Shaping a nanobody for a DUF4174 protein

A lysine in a loop sits among oily side chains and near two glutamates on the target, a DUF4174 domain-containing protein from Algoriphagus sanaruensis. The binder is a nanobody that approaches this site with its three variable loops, CDR1 to CDR3.

Target sequence: MIWMLFLLLVSFQETPQKPKDLVWKYRILIIQGRNEPKLFEETLKAEIEERKLALFWFSEGKLEKTIYPKRIDEASFLSLIEKKERWILIGLDGGKKAVGVEDPDFETLKKIIDSMPMRRLERSRNG

Starting binder: EVQLQASGGGLVQAGGSLRLSCAASGSIYRVLSMAWYRQSPGKERELVAKSNTLVTTYADSVKGRFTISNDAAKNTVDLQMNSLKPEDTAVYYCNANVVRRRSSSGKSDDVWGQGTQVTVSS

Predicted structure:
Amino acid sequence: MIWMLFLLLVSFQETPQKPKDLVWKYRILIIQGRNEPKLFEETLKAEIEERKLALFWFSEGKLEKTIYPKRIDEASFLSLIEKKERWILIGLDGGKKAVGVEDPDFETLKKIIDSMPMRRLERSRNG
Amino acid sequence: EVQLQASGGGLVQAGGSLRLSCAASGSIYRVLSMAWYRQSPGKERELVAKSNTLVTTYADSVKGRFTISNDAAKNTVDLQMNSLKPEDTAVYYCNANVVRRRSSSGKSDDVWGQGTQVTVSS
Repeated sequence: MIWMLFLLLVSFQETPQKPKDLVWKYRILIIQGRNEPKLFEETLKAEIEERKLALFWFSEGKLEKTIYPKRIDEASFLSLIEKKERWILIGLDGGKKAVGVEDPDFETLKKIIDSMPMRRLERSRNG
Repeated sequence: EVQLQASGGGLVQAGGSLRLSCAASGSIYRVLSMAWYRQSPGKERELVAKSNTLVTTYADSVKGRFTISNDAAKNTVDLQMNSLKPEDTAVYYCNANVVRRRSSSGKSDDVWGQGTQVTVSS
């Protein structure tokens, strides 16, 4: 009884994240549309995580898949992308960096991210 | 082609107020952020205020005195400058980060206005 109550209390302490909570921690990619983007393949996961990229795929207004470990306030994330856009990329500084109306392509996204000043600083730290 | 048109500068006494306006026009798909910079004689251009999706940024020297606001439907940004000081004297430049119509990558770039003089007399 007490052990079960403790687990419920810990669960209730978790607050859904808002986009501002990710500023200076993650780059944000929001994708919307009925078709699953080809970004959730296991072979891409390491390169996505290396770039501090959080992914959120919405279909019909609902979060269907994500690469981010915490619960989010879905409405606040969805509000960042316009209806006709397929995806939007937000940088570490919280600024919108790119949008697309076509399916996201990881090689193109990688080039955009790798050109960012903060990404170059990340790489020089490791290099 | 994308152009920024700024207005609202001028001469004002210390303690006074001015409102700067800037409008972006041309072959724009989307304006991602708008900002104001300033450059005093002999100094490098510095950020004054920036409005983007997640955060609004102010230079420490203007916090509490200046307010940036934007109208996304009109692609405009305003800077309300209150409690002006002589050290606020500068050429003020608006900046927009835009995705141009027919951008192949969806990547944005910066566009700059011509600048407007603000002079604050003591």

Numbering runs sequentially along each chain, not by an antibody scheme, which makes that lysine K96. Mutations are always in the binder, and each design is built on the running best. All structures and binding effects here are computed, and only experiments could confirm them.

Problem: Binder L32, in CDR1, rests against target K96 and K97. Predict the consequence of L32F for target engagement.

Solution: Probably much stronger engagement, and this becomes the running best. F32 keeps those contacts and extends to target A98 and V99. The larger ring likely covers nonpolar surface that leucine cannot reach.

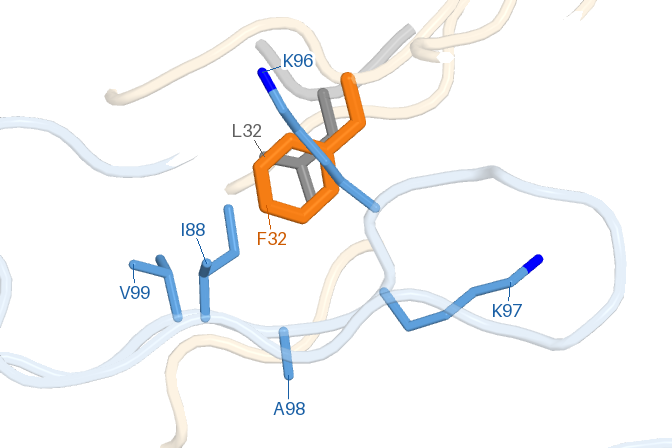
L32F beside target I88 and K96 to V99, with the old side chain gray, the new one orange and target residues blue. Only one of the repeated predictions is pictured each time, with dashes for its possible hydrogen bonds; a bond that most other predictions lack is treated as absent in the text.

Problem: Binder T53, in CDR2, lies against target K96. Could T53Q give the binder a tighter hold?

Solution: No, the predicted hold stays similar, so T53 remains. Glutamine leaves K96 to hydrogen-bond with target S79 and touch L80, while neighboring binder residues lose some contacts. Gains and losses may cancel.

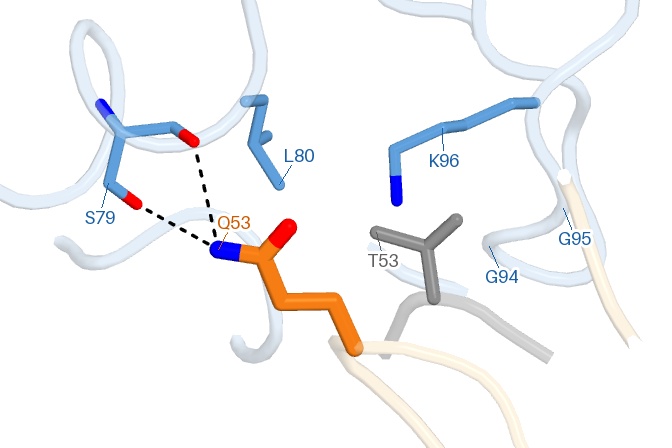
T53Q with target S79, L80 and K96.

Problem: In CDR2, binder T53 touches target K96 and binder V55 touches target V23. Does T53D+V55F hurt binding?

Solution: No, it is predicted to help, and both mutations are carried forward. D53 forms a salt bridge with K96, while F55 lies against target K20 as well as V23. Charge pairing and broader packing are both plausible causes, but their shares cannot be separated.

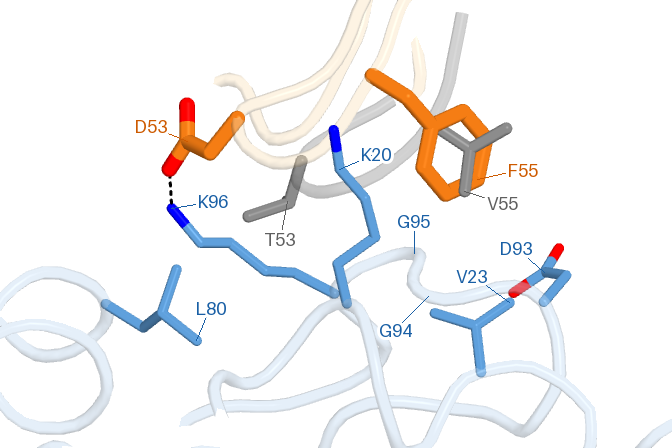
T53D+V55F with target K20, V23 and K96.

Problem: Binder F32 now nestles against target I88 and K96 to V99, and the binder's own V99, in CDR3, meets target V99. Does F32Y+V99D give better affinity than the running best has?

Solution: No, predicted affinity is poorer, and the pair is dropped. The binder docks differently, with Y32 against target A75, S76 and S79, and D99 without a lasting contact. Adding a hydroxyl and a charge to a nonpolar patch may be costly, though neither can be blamed alone.

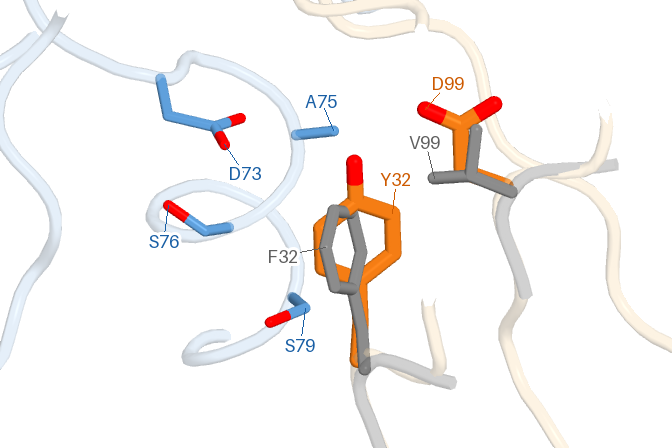
F32Y+V99D with target D73, A75, S76 and S79.

Problem: Binder G106, in CDR3, makes a backbone-to-backbone hydrogen bond with target V99. Predict the consequence of G106F for target engagement.

Solution: Probably weaker engagement, so glycine stays. The hydrogen bond survives and the ring adds no contact, which leaves the loss unexplained. Perhaps the loop needs glycine's flexibility.

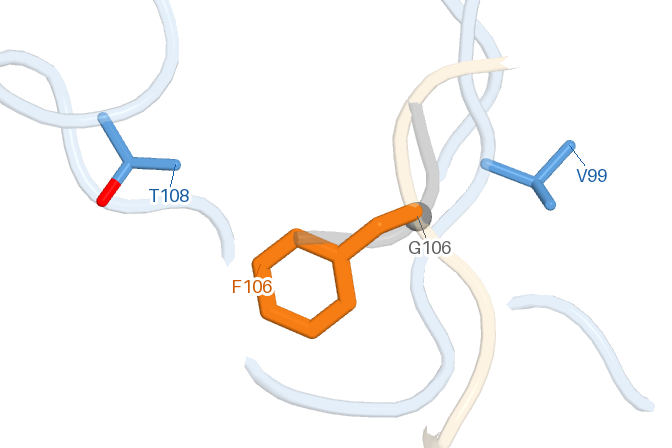
G106F with target V99 and T108.

Problem: Binder F32 spans target I88 and K96 to V99. Could F32L give a tighter hold?

Solution: No, the modelled hold is far looser, and F32 is kept. Leucine reaches only K96 and K97, giving up I88, A98 and V99. This reversal supports the inference that the ring's coverage matters even with the altered CDR2.

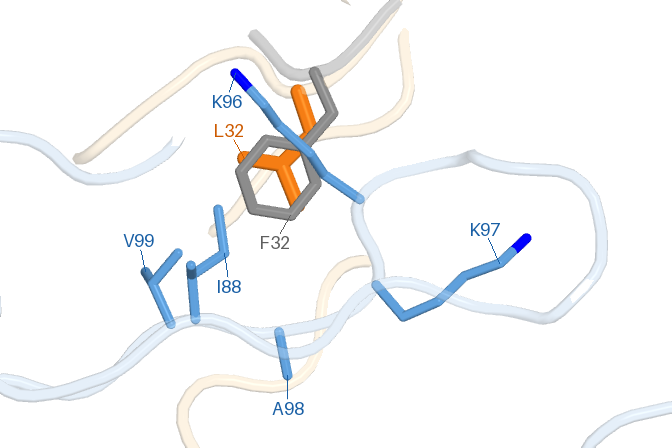
F32L with target I88 and K96 to V99.

Problem: Binder L54, in CDR2, contacts target P19, L80 and G94 and has a backbone hydrogen bond to K20. Binder N97, in CDR3, only grazes target K96. Does L54V+N97S hurt binding?

Solution: Yes, it is predicted to hurt, and neither mutation is kept. V54 touches P19 and K20 but loses L80, G94 and the hydrogen bond, while S97 remains marginal. Valine's shorter reach is a likely cause, although N97S could contribute.

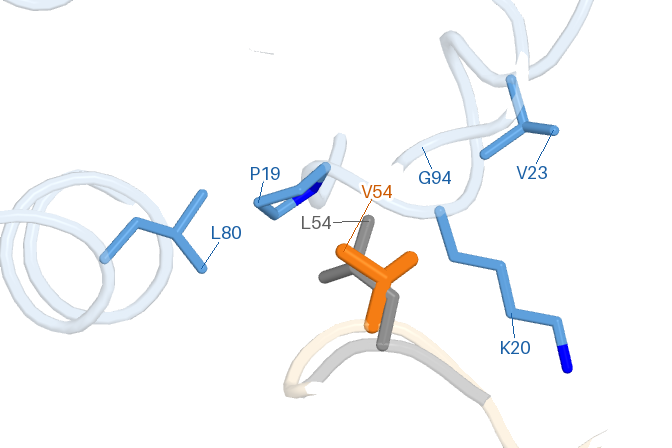
L54V with target P19, K20, L80 and G94.

Problem: Binder R30, in CDR1, forms salt bridges with target E82 and E85, hydrogen-bonds to the L80 backbone and lies against the like-charged K96. Does R30N give better affinity than the running best has?

Solution: No, computed affinity is far poorer, and R30 stays. No reliable binding arrangement emerges, so new contacts cannot be described. Short, neutral asparagine presumably cannot replace arginine's pairing with the glutamates.

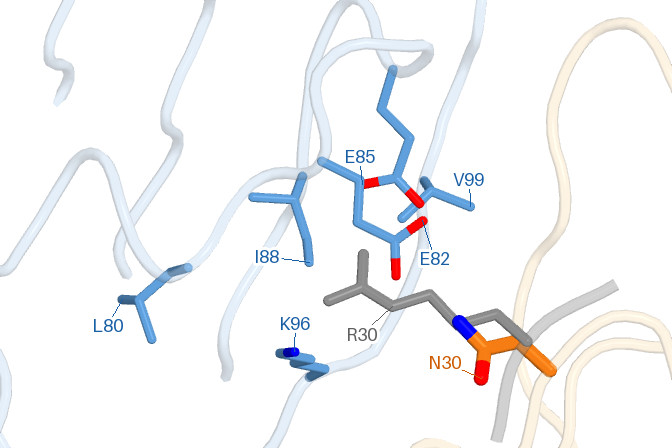
R30N with target L80, E82, E85 and K96.

Problem: Binder K107, in CDR3, hydrogen-bonds to S115 in a target helix. Predict the consequence of K107D for target engagement.

Solution: Probably much weaker engagement, so lysine is retained. D107 touches target I112 but lacks the bond to S115. Aspartate may be too short, and its carboxylate is a poor match for an oily isoleucine.

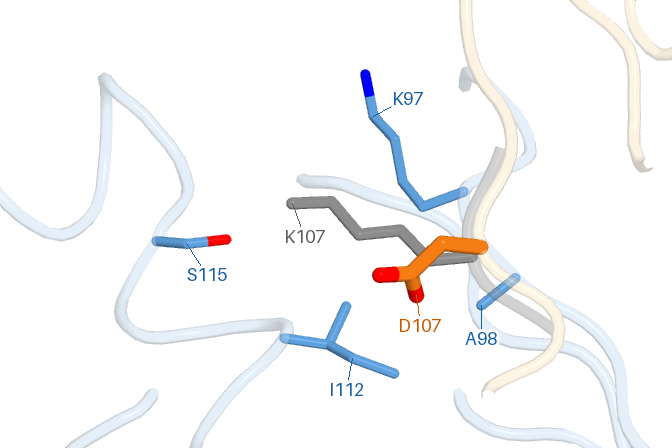
K107D with target K97, I112 and S115.

Problem: Binder F55 leans on target K20 and V23, and binder G106 pairs with the backbone of target V99. Could F55I+G106D give a tighter hold?

Solution: No, a looser hold is predicted, and the running best stands. I55 keeps both partners, but D106 loses the hydrogen bond and only skims target K97 to V99. Binder Y29 and V99 also lose touch with target V99. This suggests a disturbed CDR3, though F55I may share the cost.

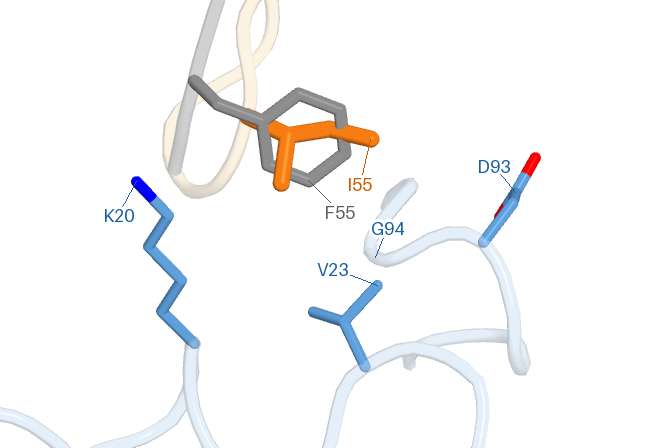
F55I with target K20 and V23.

Problem: Binder R30 sits by target L80 and K96, pairing its charge with E82 and E85. Does R30Y hurt binding?

Solution: Yes, it hurts predicted binding badly and is discarded. The binder's placement becomes uncertain. Tyrosine offers bulk and a hydroxyl but no positive charge, so size alone seems unable to substitute for arginine.

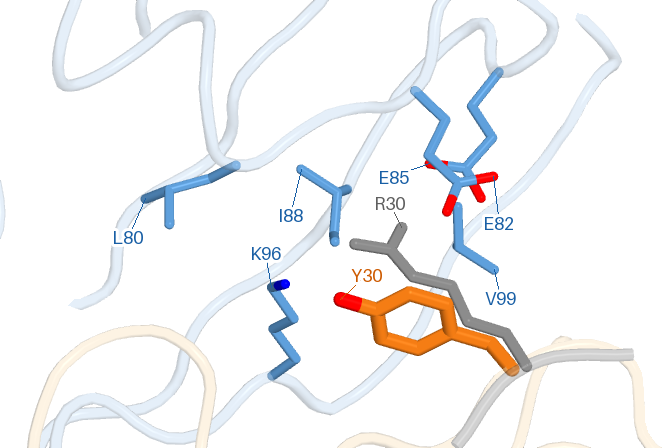
R30Y with target L80, E82, E85 and K96.

Problem: Binder R102, in CDR3, has no consistent contact with the target. Does R102M give better affinity than the running best has?

Solution: Yes, predicted affinity is better, making this the new running best. M102 settles on target V99. Nearby, binder S104 gains a backbone hydrogen bond with target V101 and touches E102, and binder S105 meets target W87. A flexible, nonpolar side chain may help seat the loop along the target's strand.

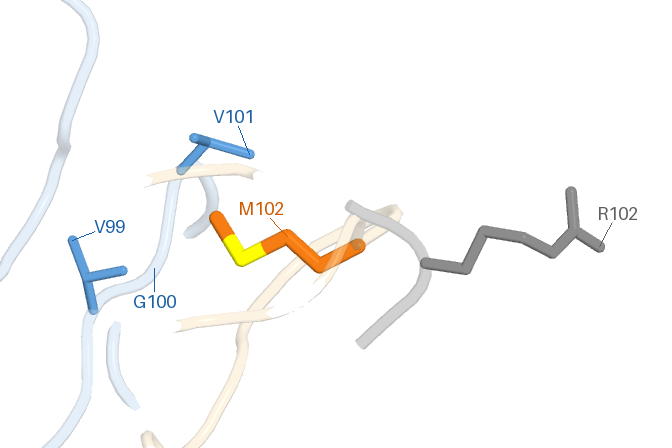
R102M with target V99, G100 and V101.

Problem: Binder R30 still bridges target E82 and E85, close to K96. Predict the consequence of R30E for target engagement.

Solution: Probably far weaker engagement, so R30 remains. The binder shifts to another pose, where E30 pairs with target K18 but lies near the like-charged D73. In the original pose the two glutamates would likely repel it, outweighing any attraction to K96.

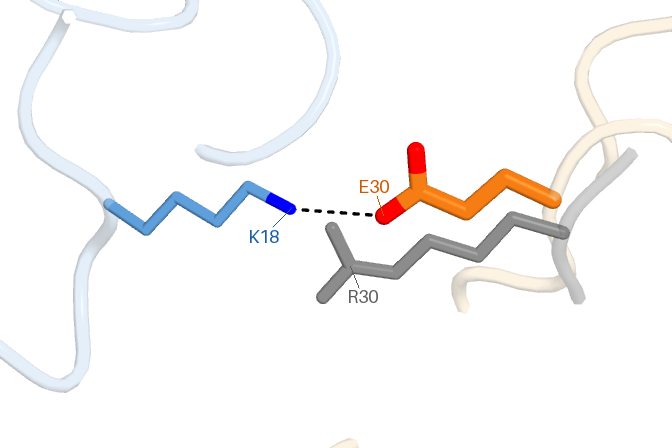
R30E with target K18.

Problem: Binder S104, in CDR3, shares a backbone hydrogen bond with target V101 and touches E102. Could S104T give a tighter hold?

Solution: No, the computed hold is about equal, and serine stays. Threonine makes the same contacts. Because the bond uses the backbone, an extra methyl group probably matters little.

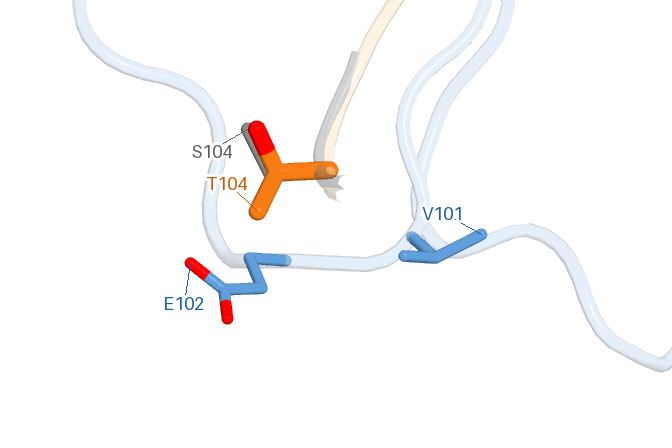
S104T with target V101 and E102.

Problem: Binder Y29, in CDR1, lies against target K84, E85 and V99 and hydrogen-bonds to E85. Does Y29A hurt binding?

Solution: Yes, the predicted loss is large, and tyrosine is kept. Alanine only brushes K84, and binder F32 loses contact with target I88. The ring and hydroxyl likely supply both packing and support for the rest of CDR1.

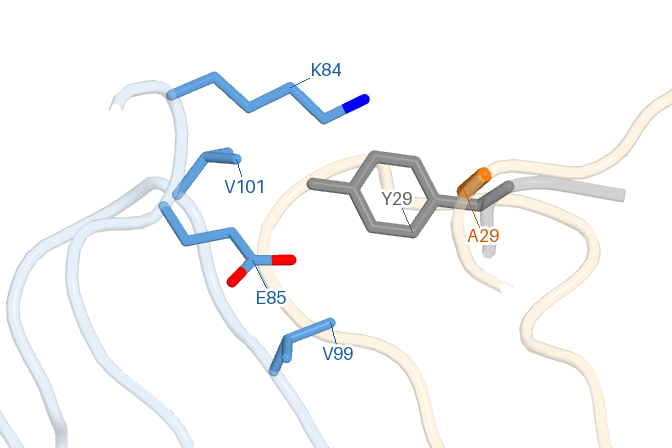
Y29A with target K84, E85 and V99.

The best design overall is L32F+T53D+V55F+R102M. It is predicted to bind far better than the start, with a confidently modelled interface.

Final binder: EVQLQASGGGLVQAGGSLRLSCAASGSIYRVFSMAWYRQSPGKERELVAKSNDLFTTYADSVKGRFTISNDAAKNTVDLQMNSLKPEDTAVYYCNANVVRRMSSSGKSDDVWGQGTQVTVSS

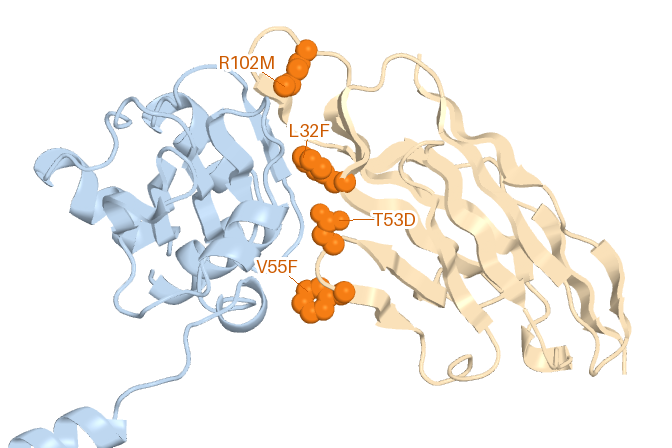
The final complex, with the target pale blue, the binder pale orange and side chains that differ from the start as orange spheres.

The predictions favor a binder anchored by CDR1: tyrosine at 29 against target K84, E85 and V99, arginine at 30 for E82 and E85, and phenylalanine at 32 over I88 and K96 to V99. In CDR2 they favor aspartate at 53 facing target K96 together with phenylalanine at 55 on K20 and V23, and tentatively leucine at 54. In CDR3 they favor methionine at 102 on target V99, glycine at 106 for backbone pairing and lysine at 107 reaching S115, with serine or threonine at 104.

They argue against removing or reversing the positive charge at binder position 30, shrinking the aromatic side chains at 29 and 32, adding bulk at 106 or putting an acid at 107. Less certainly, they also discourage polar additions facing the nonpolar patch around target V99.